Researcher: The target is a rubrerythrin diiron-binding domain-containing protein from bacteria. Its site is mostly greasy, with helices lined by Phe, Leu, Met and Ile, but a few charged side chains and an exposed loop backbone break it up. How does a small helical binder cover the grease without leaving those polar groups unsatisfied?

Modeller: That is the puzzle: apolar bulk has to fit the grooves, and polar groups have to meet the right partners. Every structure and every effect we discuss is computed from modelled interfaces, and none has been measured.

Researcher: These are the two chains.
Target sequence: MFTLNDLFDIAIKMEENGRSVYLNALKQTHNREIESLVQWMADEEKRHKSWFQEQKGRLSAGSRDLDVMLPGVIKEMMGDNSLSLSELDFSKITTPVKMLETFIMFENDTILFYQFLEAFVESESVKDGLHEIIAEETAHVDKISEMIQSFKAAGEL
Starting binder, the first incumbent: MSIFDDDDERIREREERIARILNEAMKAKDRLIERAEEESKNGDGSGGGFFLYQIVSIVSSFLEKALEELERQIEKREKRQ

Predicted structure:
Amino acid sequence: MFTLNDLFDIAIKMEENGRSVYLNALKQTHNREIESLVQWMADEEKRHKSWFQEQKGRLSAGSRDLDVMLPGVIKEMMGDNSLSLSELDFSKITTPVKMLETFIMFENDTILFYQFLEAFVESESVKDGLHEIIAEETAHVDKISEMIQSFKAAGEL
Amino acid sequence: MSIFDDDDERIREREERIARILNEAMKAKDRLIERAEEESKNGDGSGGGFFLYQIVSIVSSFLEKALEELERQIEKREKRQ
């Protein structure tokens, strides 16, 4: 019944939303450095989505203590609130710096959710993979932050 | 003497593991709430924090219901003794 599957579905949706955010940004920018960064991050988000999908296949083969103890909790949670993440409104993102700041906010929110998800991961190999994804999202934040500082130093907004 | 001891011990061990998981998740939830409050102060209303409020809602609802259910299961086990 319940499992990490529903939490992994949220993670998959977050990766899809992140990729959508980055691909929509490509339509709005002509800056080659931003285009390269965004394309790289979009490709990584696709790989992260595939990894979460792969873990769902493995998890369906076994039982978990959470499944035994809390069989109805996730089902009730997912029914009303769960996966209706709205699309980002790009009409208010008018400058390269605002675009990059929006990316950082999304990346940081994703990192925090994956840290919450980690509490439910029992397998050490799955935990290691999740830690690697978190490190990659953190590298996105670092790279974006460097680009923001470069734009501010050059007087760009 | 030992008729029910193995089942009760297995159930208590499972309860303890779930309690540890929920405690770690509560710490993570506190960080999510703290971050949501920071984004509320520093955001320009463009929707950048929209996912975080949805995530906080999901996480808080899950943990509230999970803790209630764990307590019910502990009480049910204790009444059998």
């Amino acid at each position: 019944m319940f499992t990490l599957n529903d939490l992994f579905d949220i993670a998959i949706k977050m990766e899809e939303n992140g990729r959508s955010v980055y691909l929509n940004a490509l339509k709005q920018t002509h800056n080659r450095e931003i285009e390269s960064l965004v394309q790289w991050m979009a490709d990584e988000e696709k790989r992260h989505k595939s990894w979460f999908q792969e873990q769902k296949g493995r998890l369906s083969a076994g039982s978990r203590d959470l499944d035994v103890m809390l069989p109805g909790v996730i089902k009730e949670m997912m029914g009303d609130n769960s996966l209706s993440l709205s699309e980002l409104d790009f009409s208010k993102i008018t400058t390269p710096v605002k675009m990059l700041e929006t990316f950082i906010m999304f990346e940081n929110d994703t990192i925090l959710f994956y840290q919450f998800l980690e509490a439910f991961v029992e397998s050490e190999s799955v935990k290691d993979g999740l830690h690697e994804i978190i490190a990659e999202e953190t590298a996105h934040v670092d790279k974006i932050s460097e680009m923001i500082q470069s734009f501010k130093a050059a007087g760009e907004l | 003497m030992s008729i029910f001891d193995d089942d009760d011990e297995r159930i208590r061990e499972r309860e303890e593991r779930i309690a540890r998981i929920l405690n770690e998740a509560m710490k993570a939830k506190d960080r999510l709430i703290e971050r949501a409050e920071e984004e509320s102060k520093n955001g320009d209303g463009s929707g950048g924090g929209f996912f975080l409020y949805q995530i906080v809602s999901i996480v808080s609802s899950f943990l509230e219901k999970a803790l209630e259910e764990l307590e019910r299961q502990i009480e049910k086990r204790e009444k059998r003794q």

Researcher: Step 1 is Ile21→Val + Phe51→Lys, on binder helices 1 and 2. Should the pair go into the affinity-maturation round?

Modeller: No; it is predicted to undermine binding. The incumbent has no dependable modelled pose, and neither does the variant, so there are no contacts to compare. My inference is that a charged Lys51 suits a greasy site less than Phe, but the pair isn't separated. The starting binder stays.

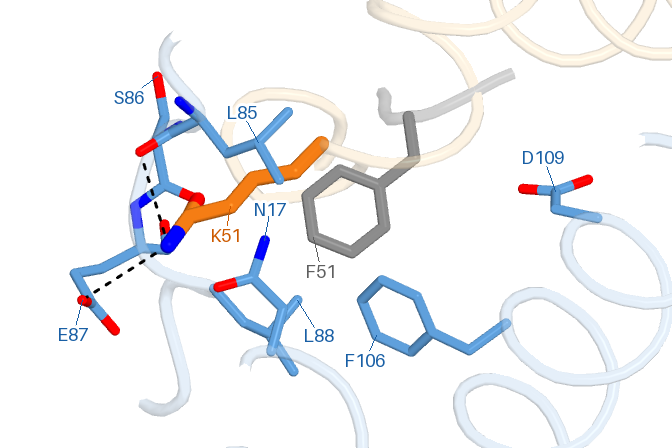
Close-up of Phe51→Lys, old side chain in gray and new one in orange, with target residues including Leu85, Phe106 and Asp109 in blue. Each close-up shows one of several predicted models, with close polar atoms joined by dashes; the discussion ignores those that don't recur across predictions.

Researcher: Step 2 is Phe51→Val + Phe62→Asp, both on helix 2. Is binding to the target preserved?

Modeller: Yes, essentially preserved, by prediction. Val51 only grazes target Ser86, while Asp62 lies against target Met1 and Phe2. With no reliable earlier pose to set beside this, the contacts don't explain the tie. Neither substitution is carried forward.

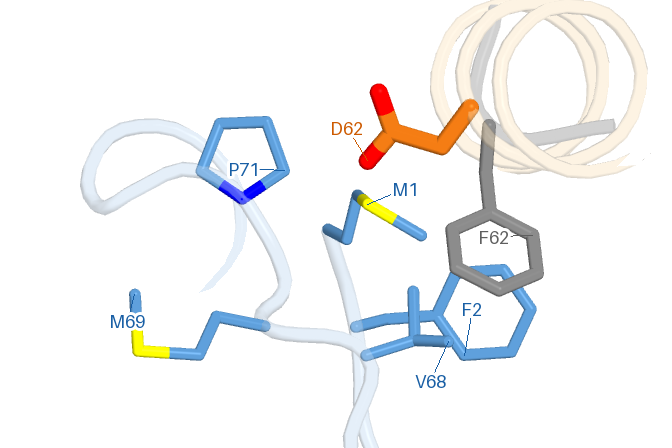
Close-up of Phe62→Asp, the old binder laid onto the new pose, with target residues Met1, Phe2, Val68, Met69 and Pro71.

Researcher: Step 3 is Ile58→Thr + Glu69→Ala, again on helix 2. What happens to binding?

Modeller: Binding is predicted to decrease. The model places neither version reliably, so no contact accounts for it. Thr is smaller and more polar than Ile, which may suit an apolar surface less, though Glu69→Ala could also contribute. The incumbent is unchanged.

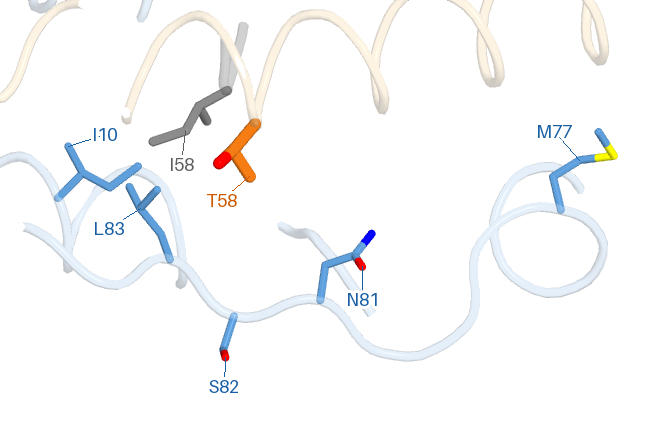
Close-up of Ile58→Thr, with target residues Ile10, Met77, Asn81, Ser82 and Leu83.

Researcher: Step 4 is Ala28→Val on helix 1 + Val56→Leu on helix 2. Would that be a gain or a loss for binding to the target?

Modeller: A gain, according to the prediction. Val28 now packs against target Gln115 and Phe116, while Leu56 has no lasting contact with the target. The larger apolar side chain at 28 probably helps cover Phe116, but the two substitutions aren't tested apart. Both go into the new incumbent.

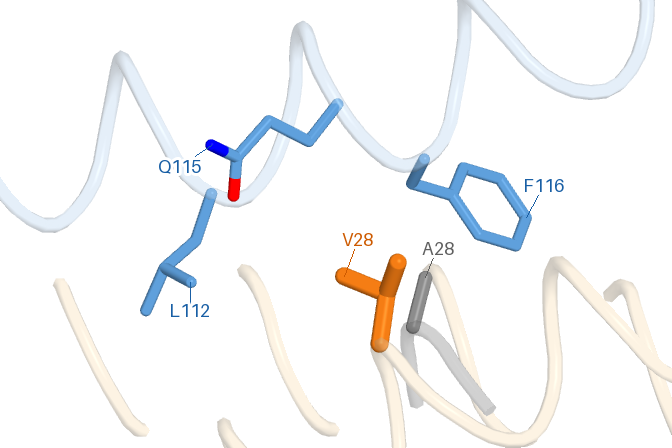
Close-up of Ala28→Val, with target residues Leu112, Gln115 and Phe116.

Researcher: Step 5 is Arg17→Leu on helix 1 + Ile58→Leu on helix 2. Could it cost the binder some of its grip on the target?

Modeller: Yes, the grip is expected to loosen. In the incumbent, Arg17 forms a salt bridge with target Asp65; Leu17 rests on target Phe120 instead. Residue 58 keeps its packing on target Met77 and Leu83. The pose also shifts, and binder Leu22 and Ala25 both leave Phe120. Losing the charge pair may be part of the cost. Neither substitution is kept.

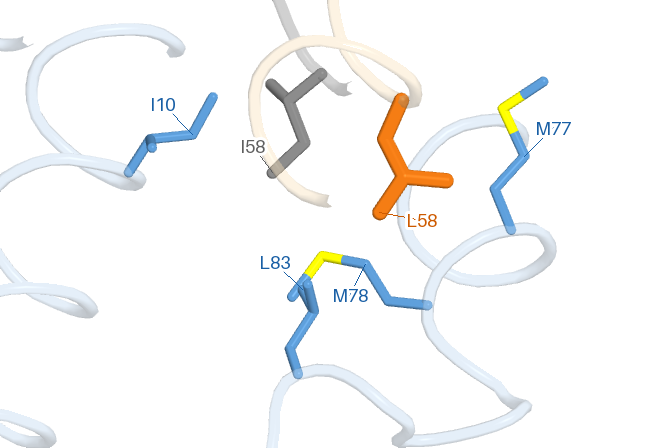
Close-up of Ile58→Leu, with target residues Ile10, Met77, Met78 and Leu83.

Researcher: Step 6 is Asp44→Tyr in the loop between the helices + Leu63→Lys on helix 2. Does it leave binding unchanged?

Modeller: No, predicted binding goes down, and by a lot. Before, Asp44 just reaches target Lys98 and Leu63 packs on target Phe116. Afterwards the model finds no trustworthy pose. A likely problem is Lys63, which would set a charge against an aromatic ring where Leu offered grease, but Tyr44 isn't cleared. The incumbent stands.

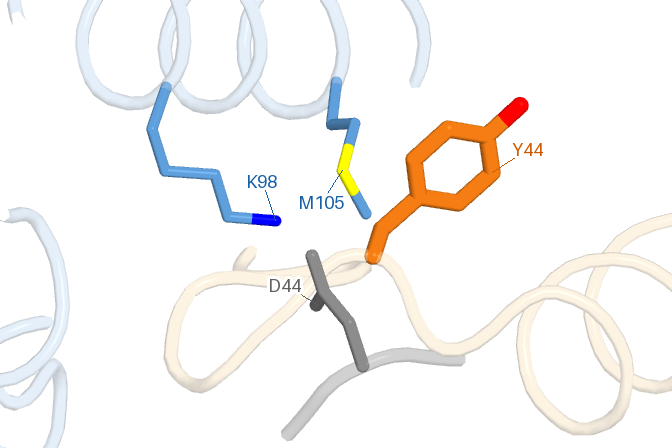
Close-up of Asp44→Tyr, the variant laid onto the earlier design's pose, with target residues Lys98 and Met105.

Researcher: Step 7 is Gly48→Phe + Phe51→Tyr + Val59→Phe, all on helix 2. Should this go into the affinity-maturation round?

Modeller: No; it is predicted to undermine binding severely. In the incumbent, Gly48 lightly meets target Leu88, Met105 and Asp109; Phe51 packs on target Met14, Leu85, Phe106 and Asp109; and Val59 packs on Phe116. None of this survives in a reliable pose. Phe59 may be too bulky where Val already fits, but three changes at once leave the cause open. All three are dropped.

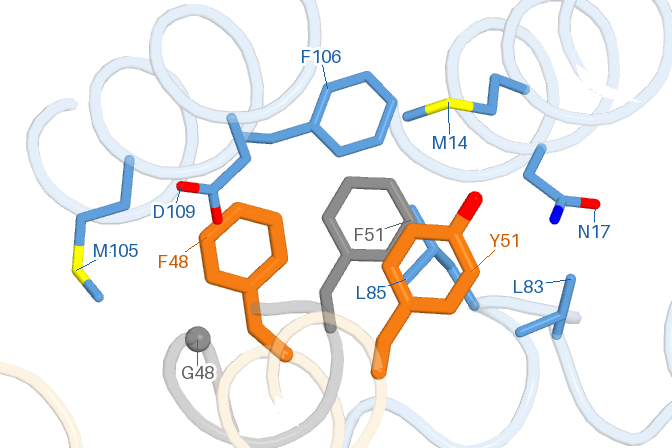
Close-up of Phe51→Tyr and Gly48→Phe, with target residues including Met14, Leu85, Phe106 and Asp109.

Researcher: Step 8 is Gln54→Val + Phe62→Ala + Gln73→Glu, also on helix 2. Is binding preserved in this variant?

Modeller: No, it's much reduced in the prediction. The incumbent's Phe62 packs on target Phe2, Leu7, Leu70, Phe116 and Phe120. The side chains of Gln54 and Gln73 hydrogen-bond to the target backbone at Leu83 and Val68. The variant has no confident placement. Shrinking Phe62 to Ala removes a lot of apolar surface, which is a plausible main cause, though not an isolated one. The incumbent remains.

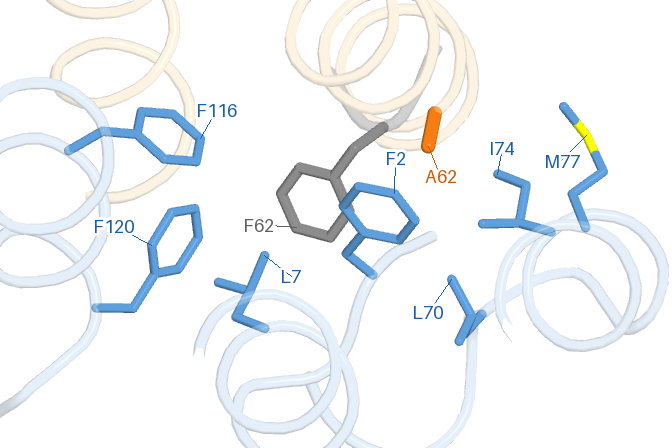
Close-up of Phe62→Ala, with target residues including Phe2, Leu7, Leu70, Phe116 and Phe120.

Researcher: Step 9 is Arg35→Ile near the end of helix 1 + Gly47→Met in the loop. What happens to binding?

Modeller: Binding is predicted to decrease greatly. Arg35 makes a salt bridge with target Asp109 in the incumbent, and Gly47 only brushes target Leu88. The variant loses any dependable pose. Ile can't answer the charge on Asp109, which probably matters, although Met47 may matter too. Neither change is retained.

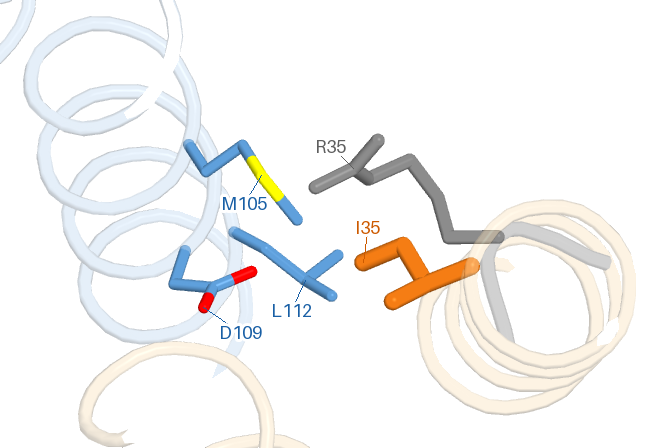
Close-up of Arg35→Ile, with target residues Met105, Asp109 and Leu112.

Researcher: Step 10 is Ala25→Leu on helix 1 + Phe62→Ala on helix 2. Would it be a gain or a loss for binding?

Modeller: A large loss, as modelled. Ala25 packs on target Phe116 and Phe120, and Phe62 reaches the same two rings as well as Phe2, Leu7 and Leu70. The variant has no settled pose. Moving bulk from 62 to 25 may leave one place underfilled and the other crowded, but the pair can't be split. The incumbent holds.

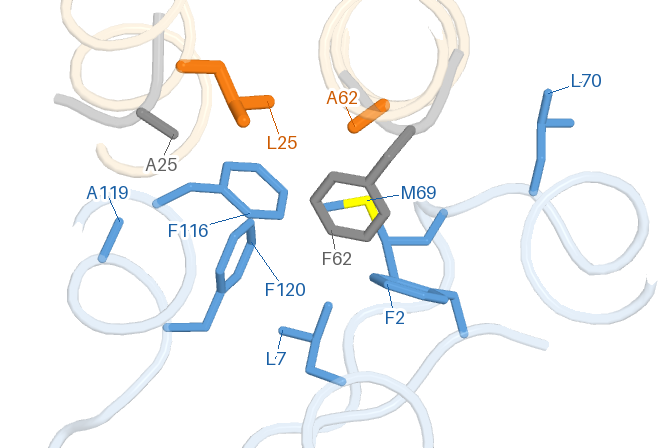
Close-up of Phe62→Ala and Ala25→Leu, with target residues including Phe2, Leu70, Phe116 and Phe120.

Researcher: Step 11 is Ile21→Val on helix 1 + Gly48→Tyr at the start of helix 2. Could it cost the binder some of its grip?

Modeller: No, the grip is predicted to tighten. Gly48 had only light contacts. Tyr48 packs on target Leu88, Phe90, Met105, Phe106 and Asp109, and hydrogen-bonds to Asp109. Residue 21 moves from target Phe120 to Ala119. Tyr likely suits this mixed patch because it brings both an aromatic ring and a hydroxyl, though Val21 came along with it. Both join the incumbent.

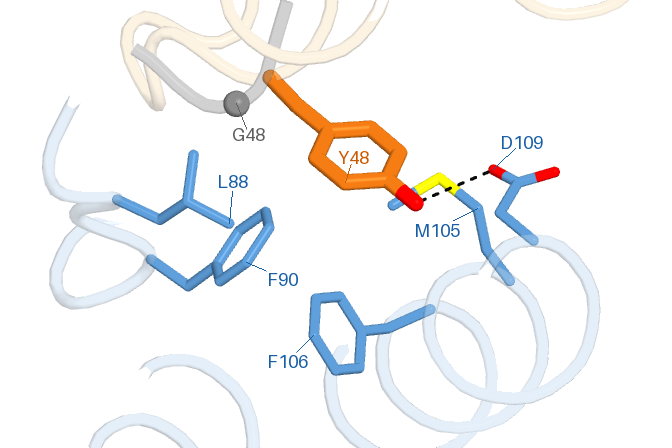
Close-up of Gly48→Tyr, the old binder laid onto the new pose, with target residues Leu88, Phe90, Met105, Phe106 and Asp109.

Researcher: Step 12 is Ala25→Leu on helix 1 + Ile55→Phe on helix 2. Does it leave binding unchanged?

Modeller: No, predicted binding goes down sharply. Ala25 sits against target Phe116 and Phe120, and Ile55 against target Met14; the variant gives no pose to rely on. Both substitutions add bulk where the smaller residue already makes contact, so crowding is a fair guess, with the blame undivided. Neither is adopted.

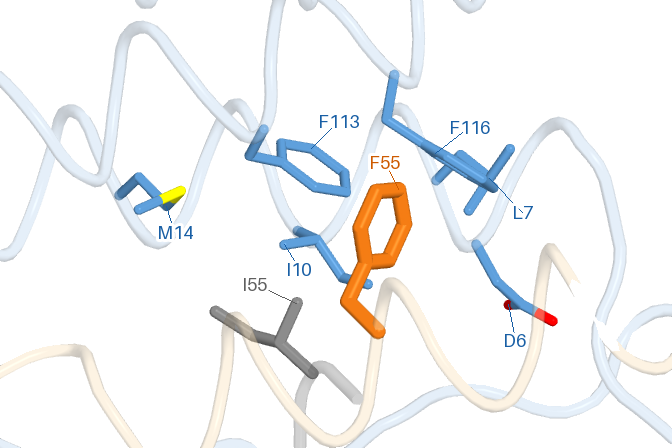
Close-up of Ile55→Phe, the variant laid onto the earlier design's pose, with target residues including Ile10, Met14, Phe113 and Phe116.

Researcher: Step 13 is Phe51→Trp + Gln54→Asn + Ile55→Leu on helix 2. Should it go into the affinity-maturation round?

Modeller: Yes; it is predicted to boost binding. Trp51 packs on target Met14, Leu83, Leu85 and Phe106, and its side chain hydrogen-bonds to the backbone of Leu83. Leu55 keeps Met14 and adds target Phe113. Asn54 gives up Gln54's hydrogen bonds to target Ser86 and barely meets Ser82 and Leu83. Trp's larger ring and polar NH may outweigh that, but only the trio was tested. All three are carried forward.

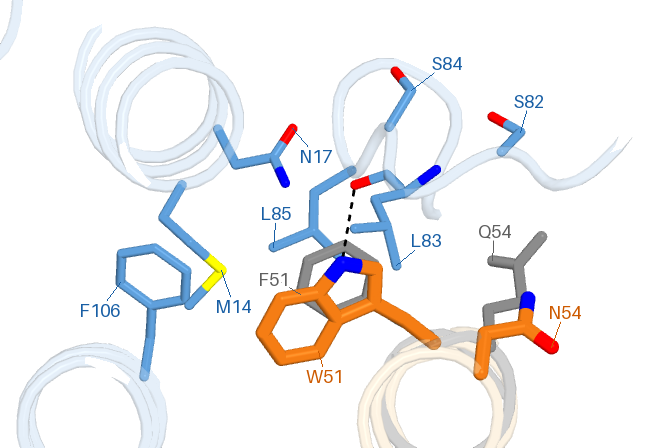
Close-up of Phe51→Trp and Gln54→Asn, with target residues including Met14, Leu83, Leu85 and Phe106.

Researcher: Step 14 is Arg17→Phe + Ala25→Leu, both on helix 1. Is binding to the target preserved?

Modeller: No, it's much reduced, on the prediction. Arg17 loses its salt bridge with target Asp65, and Phe17 packs on target Leu66 and Glu122. Leu25 keeps Phe116 but not Phe120, and binder Leu22 also comes away from Phe120. The added bulk may disturb helix 1's fit, but which residue does so is unresolved. The incumbent stays.

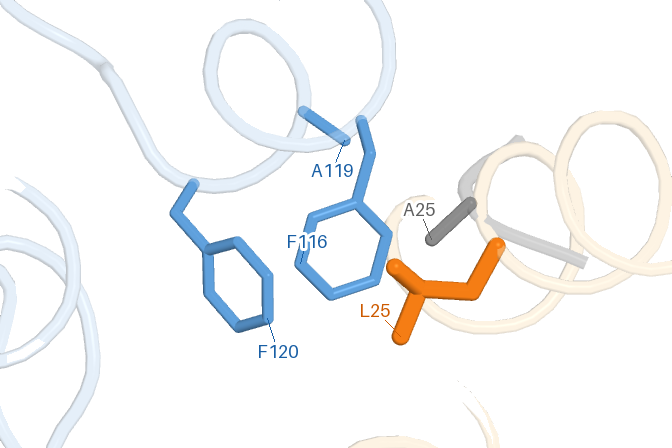
Close-up of Ala25→Leu, with target residues Phe116, Ala119 and Phe120.

Researcher: Step 15 is Arg35→Asn on helix 1 + Leu63→Trp on helix 2. What happens to binding?

Modeller: Binding is predicted to increase. Arg35's salt bridge with target Asp109 gives way to a hydrogen bond from Asn35 to the same residue. Trp63 packs on target Phe116, as Leu63 did. Elsewhere, binder Asp44 gains a salt bridge with target Lys98, and Tyr48's side chain gains a hydrogen bond to the backbone of Phe106. Asn probably works because it is still a polar partner for Asp109, but the two effects aren't separated. Both enter the incumbent.

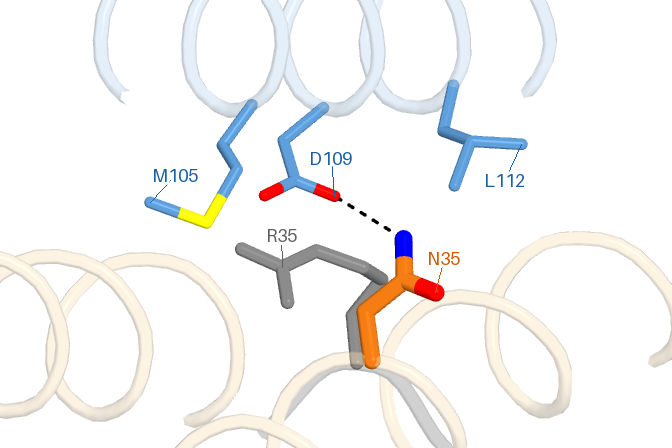
Close-up of Arg35→Asn, with target residues Met105, Asp109 and Leu112.

Researcher: Step 16 is Arg31→His on helix 1 + Ser61→Ala + Phe62→Tyr on helix 2. Would it be a gain or a loss?

Modeller: A large loss, in the model. Residue 31 packs on target Leu112 either way, and Ser61 gives up only a faint touch on Phe2. Phe62, though, packs on target Phe2, Thr3, Leu7, Phe116 and Phe120, whereas Tyr62 keeps just Phe2 and adds Pro71. The pose shifts, and the Asp44–Lys98 salt bridge goes. Tyr's hydroxyl may sit poorly in such an apolar pocket, though the three changes came together. None is kept.

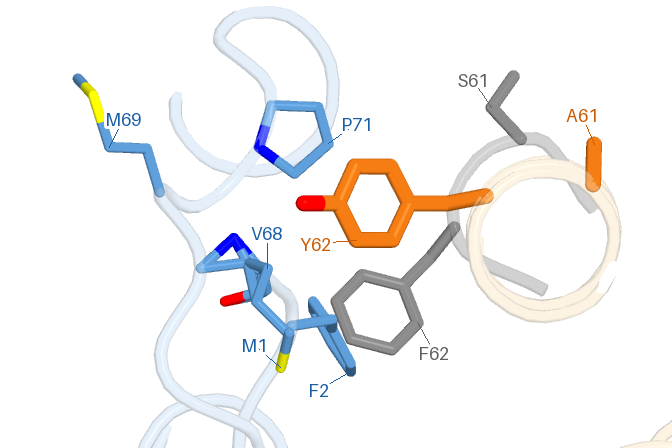
Close-up of Phe62→Tyr and Ser61→Ala, the old binder laid onto the new pose, with target residues Met1, Phe2, Val68, Met69 and Pro71.

Researcher: Step 17 is Arg17→Phe on helix 1 + Lys65→Leu on helix 2. Could it cost the binder some of its grip?

Modeller: Yes, the grip is predicted to loosen a great deal. Arg17 now pairs with target Glu122, and Phe17 ends that salt bridge, packing on target Arg64, Asp65 and Phe120. Residue 65 moves from target Val73 and Met77 to Phe2, Val68 and Pro71. The pose shifts, and binder Leu22 and Ala25 lose Phe120. The lost charge pair may contribute, but Leu65 could too. The incumbent is unchanged.

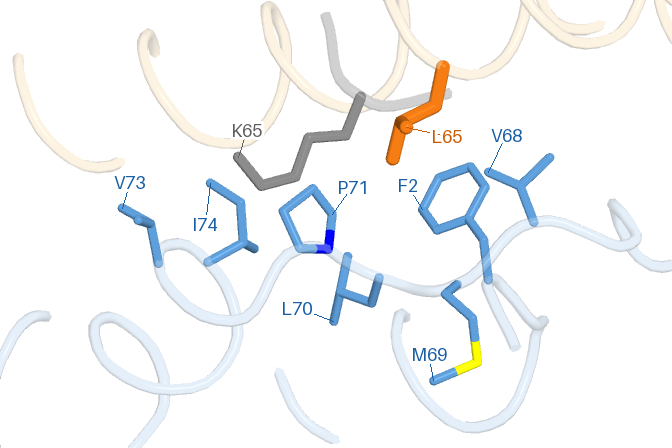
Close-up of Lys65→Leu, with target residues including Phe2, Val68, Pro71 and Val73.

Researcher: Step 18 is Leu55→Phe + Glu69→Asn on helix 2. Does it leave binding unchanged?

Modeller: No, predicted binding goes down steeply. Leu55 packs on target Met14, Leu85 and Phe113, and Glu69 on target Leu70; the variant offers no credible pose. Phe55 may be too large for a spot that Leu fills, with Asn69 a possible contributor. Both are rejected.

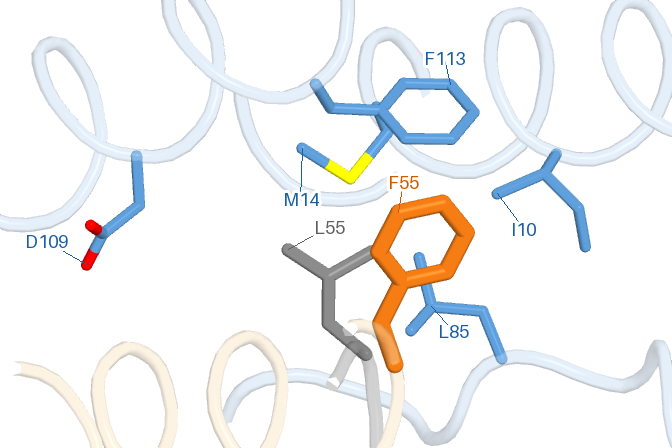
Close-up of Leu55→Phe, the variant laid onto the earlier design's pose, with target residues including Met14, Leu85 and Phe113.

Researcher: Which design comes out best overall?

Modeller: The incumbent from step 15, which is predicted to bind far better than the starting binder and has a confident modelled interface.
Final binder: MSIFDDDDERIREREERIARVLNEAMKVKDRLIENAEEESKNGDGSGYGFWLYNLLSIVSSFWEKALEELERQIEKREKRQ

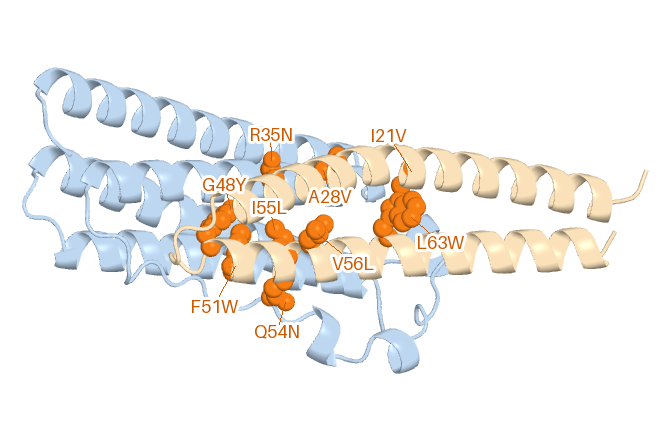
The whole final complex, target in pale blue and binder in pale orange, with the side chains that differ from the start as orange spheres.

Researcher: So what does this target want from a binder?

Modeller: The predictions favor an apolar core with polar contacts around it. On helix 2, Phe62 fills the pocket formed by target Phe2, Leu7, Phe116 and Phe120. Once the pose is defined, every step that changes it to Ala or Tyr is far worse, always with other substitutions present. Position 51 favors a broad aromatic, with Trp in the best design, and position 55 favors Leu, since both steps with Phe there fail. Ile58 and Val59 are best left alone, and 63 accepts Leu or Trp but probably not Lys.

Researcher: And helix 1 and the polar groups?

Modeller: Keep residue 25 small: Ala fits against Phe116 and Phe120, and all three steps with Leu are far worse, though never with Leu alone. Val28 adds useful apolar cover nearby. Keep Arg17, whose acidic partner varies between Asp65 and Glu122; Leu or Phe there appears only in losing steps. Give target Asp109 a polar partner: Asn35 and Tyr48 both serve in the final model, while Ile35 appears in a failed step. Asp44 suits Lys98. What to avoid, then, is charge facing the Phe-rich surface, extra bulk where a small side chain already fits, and greasy replacements for residues that pair with the target's charges. Because the substitutions came in groups, these are leads to test one at a time, and whether the design really binds is still unknown.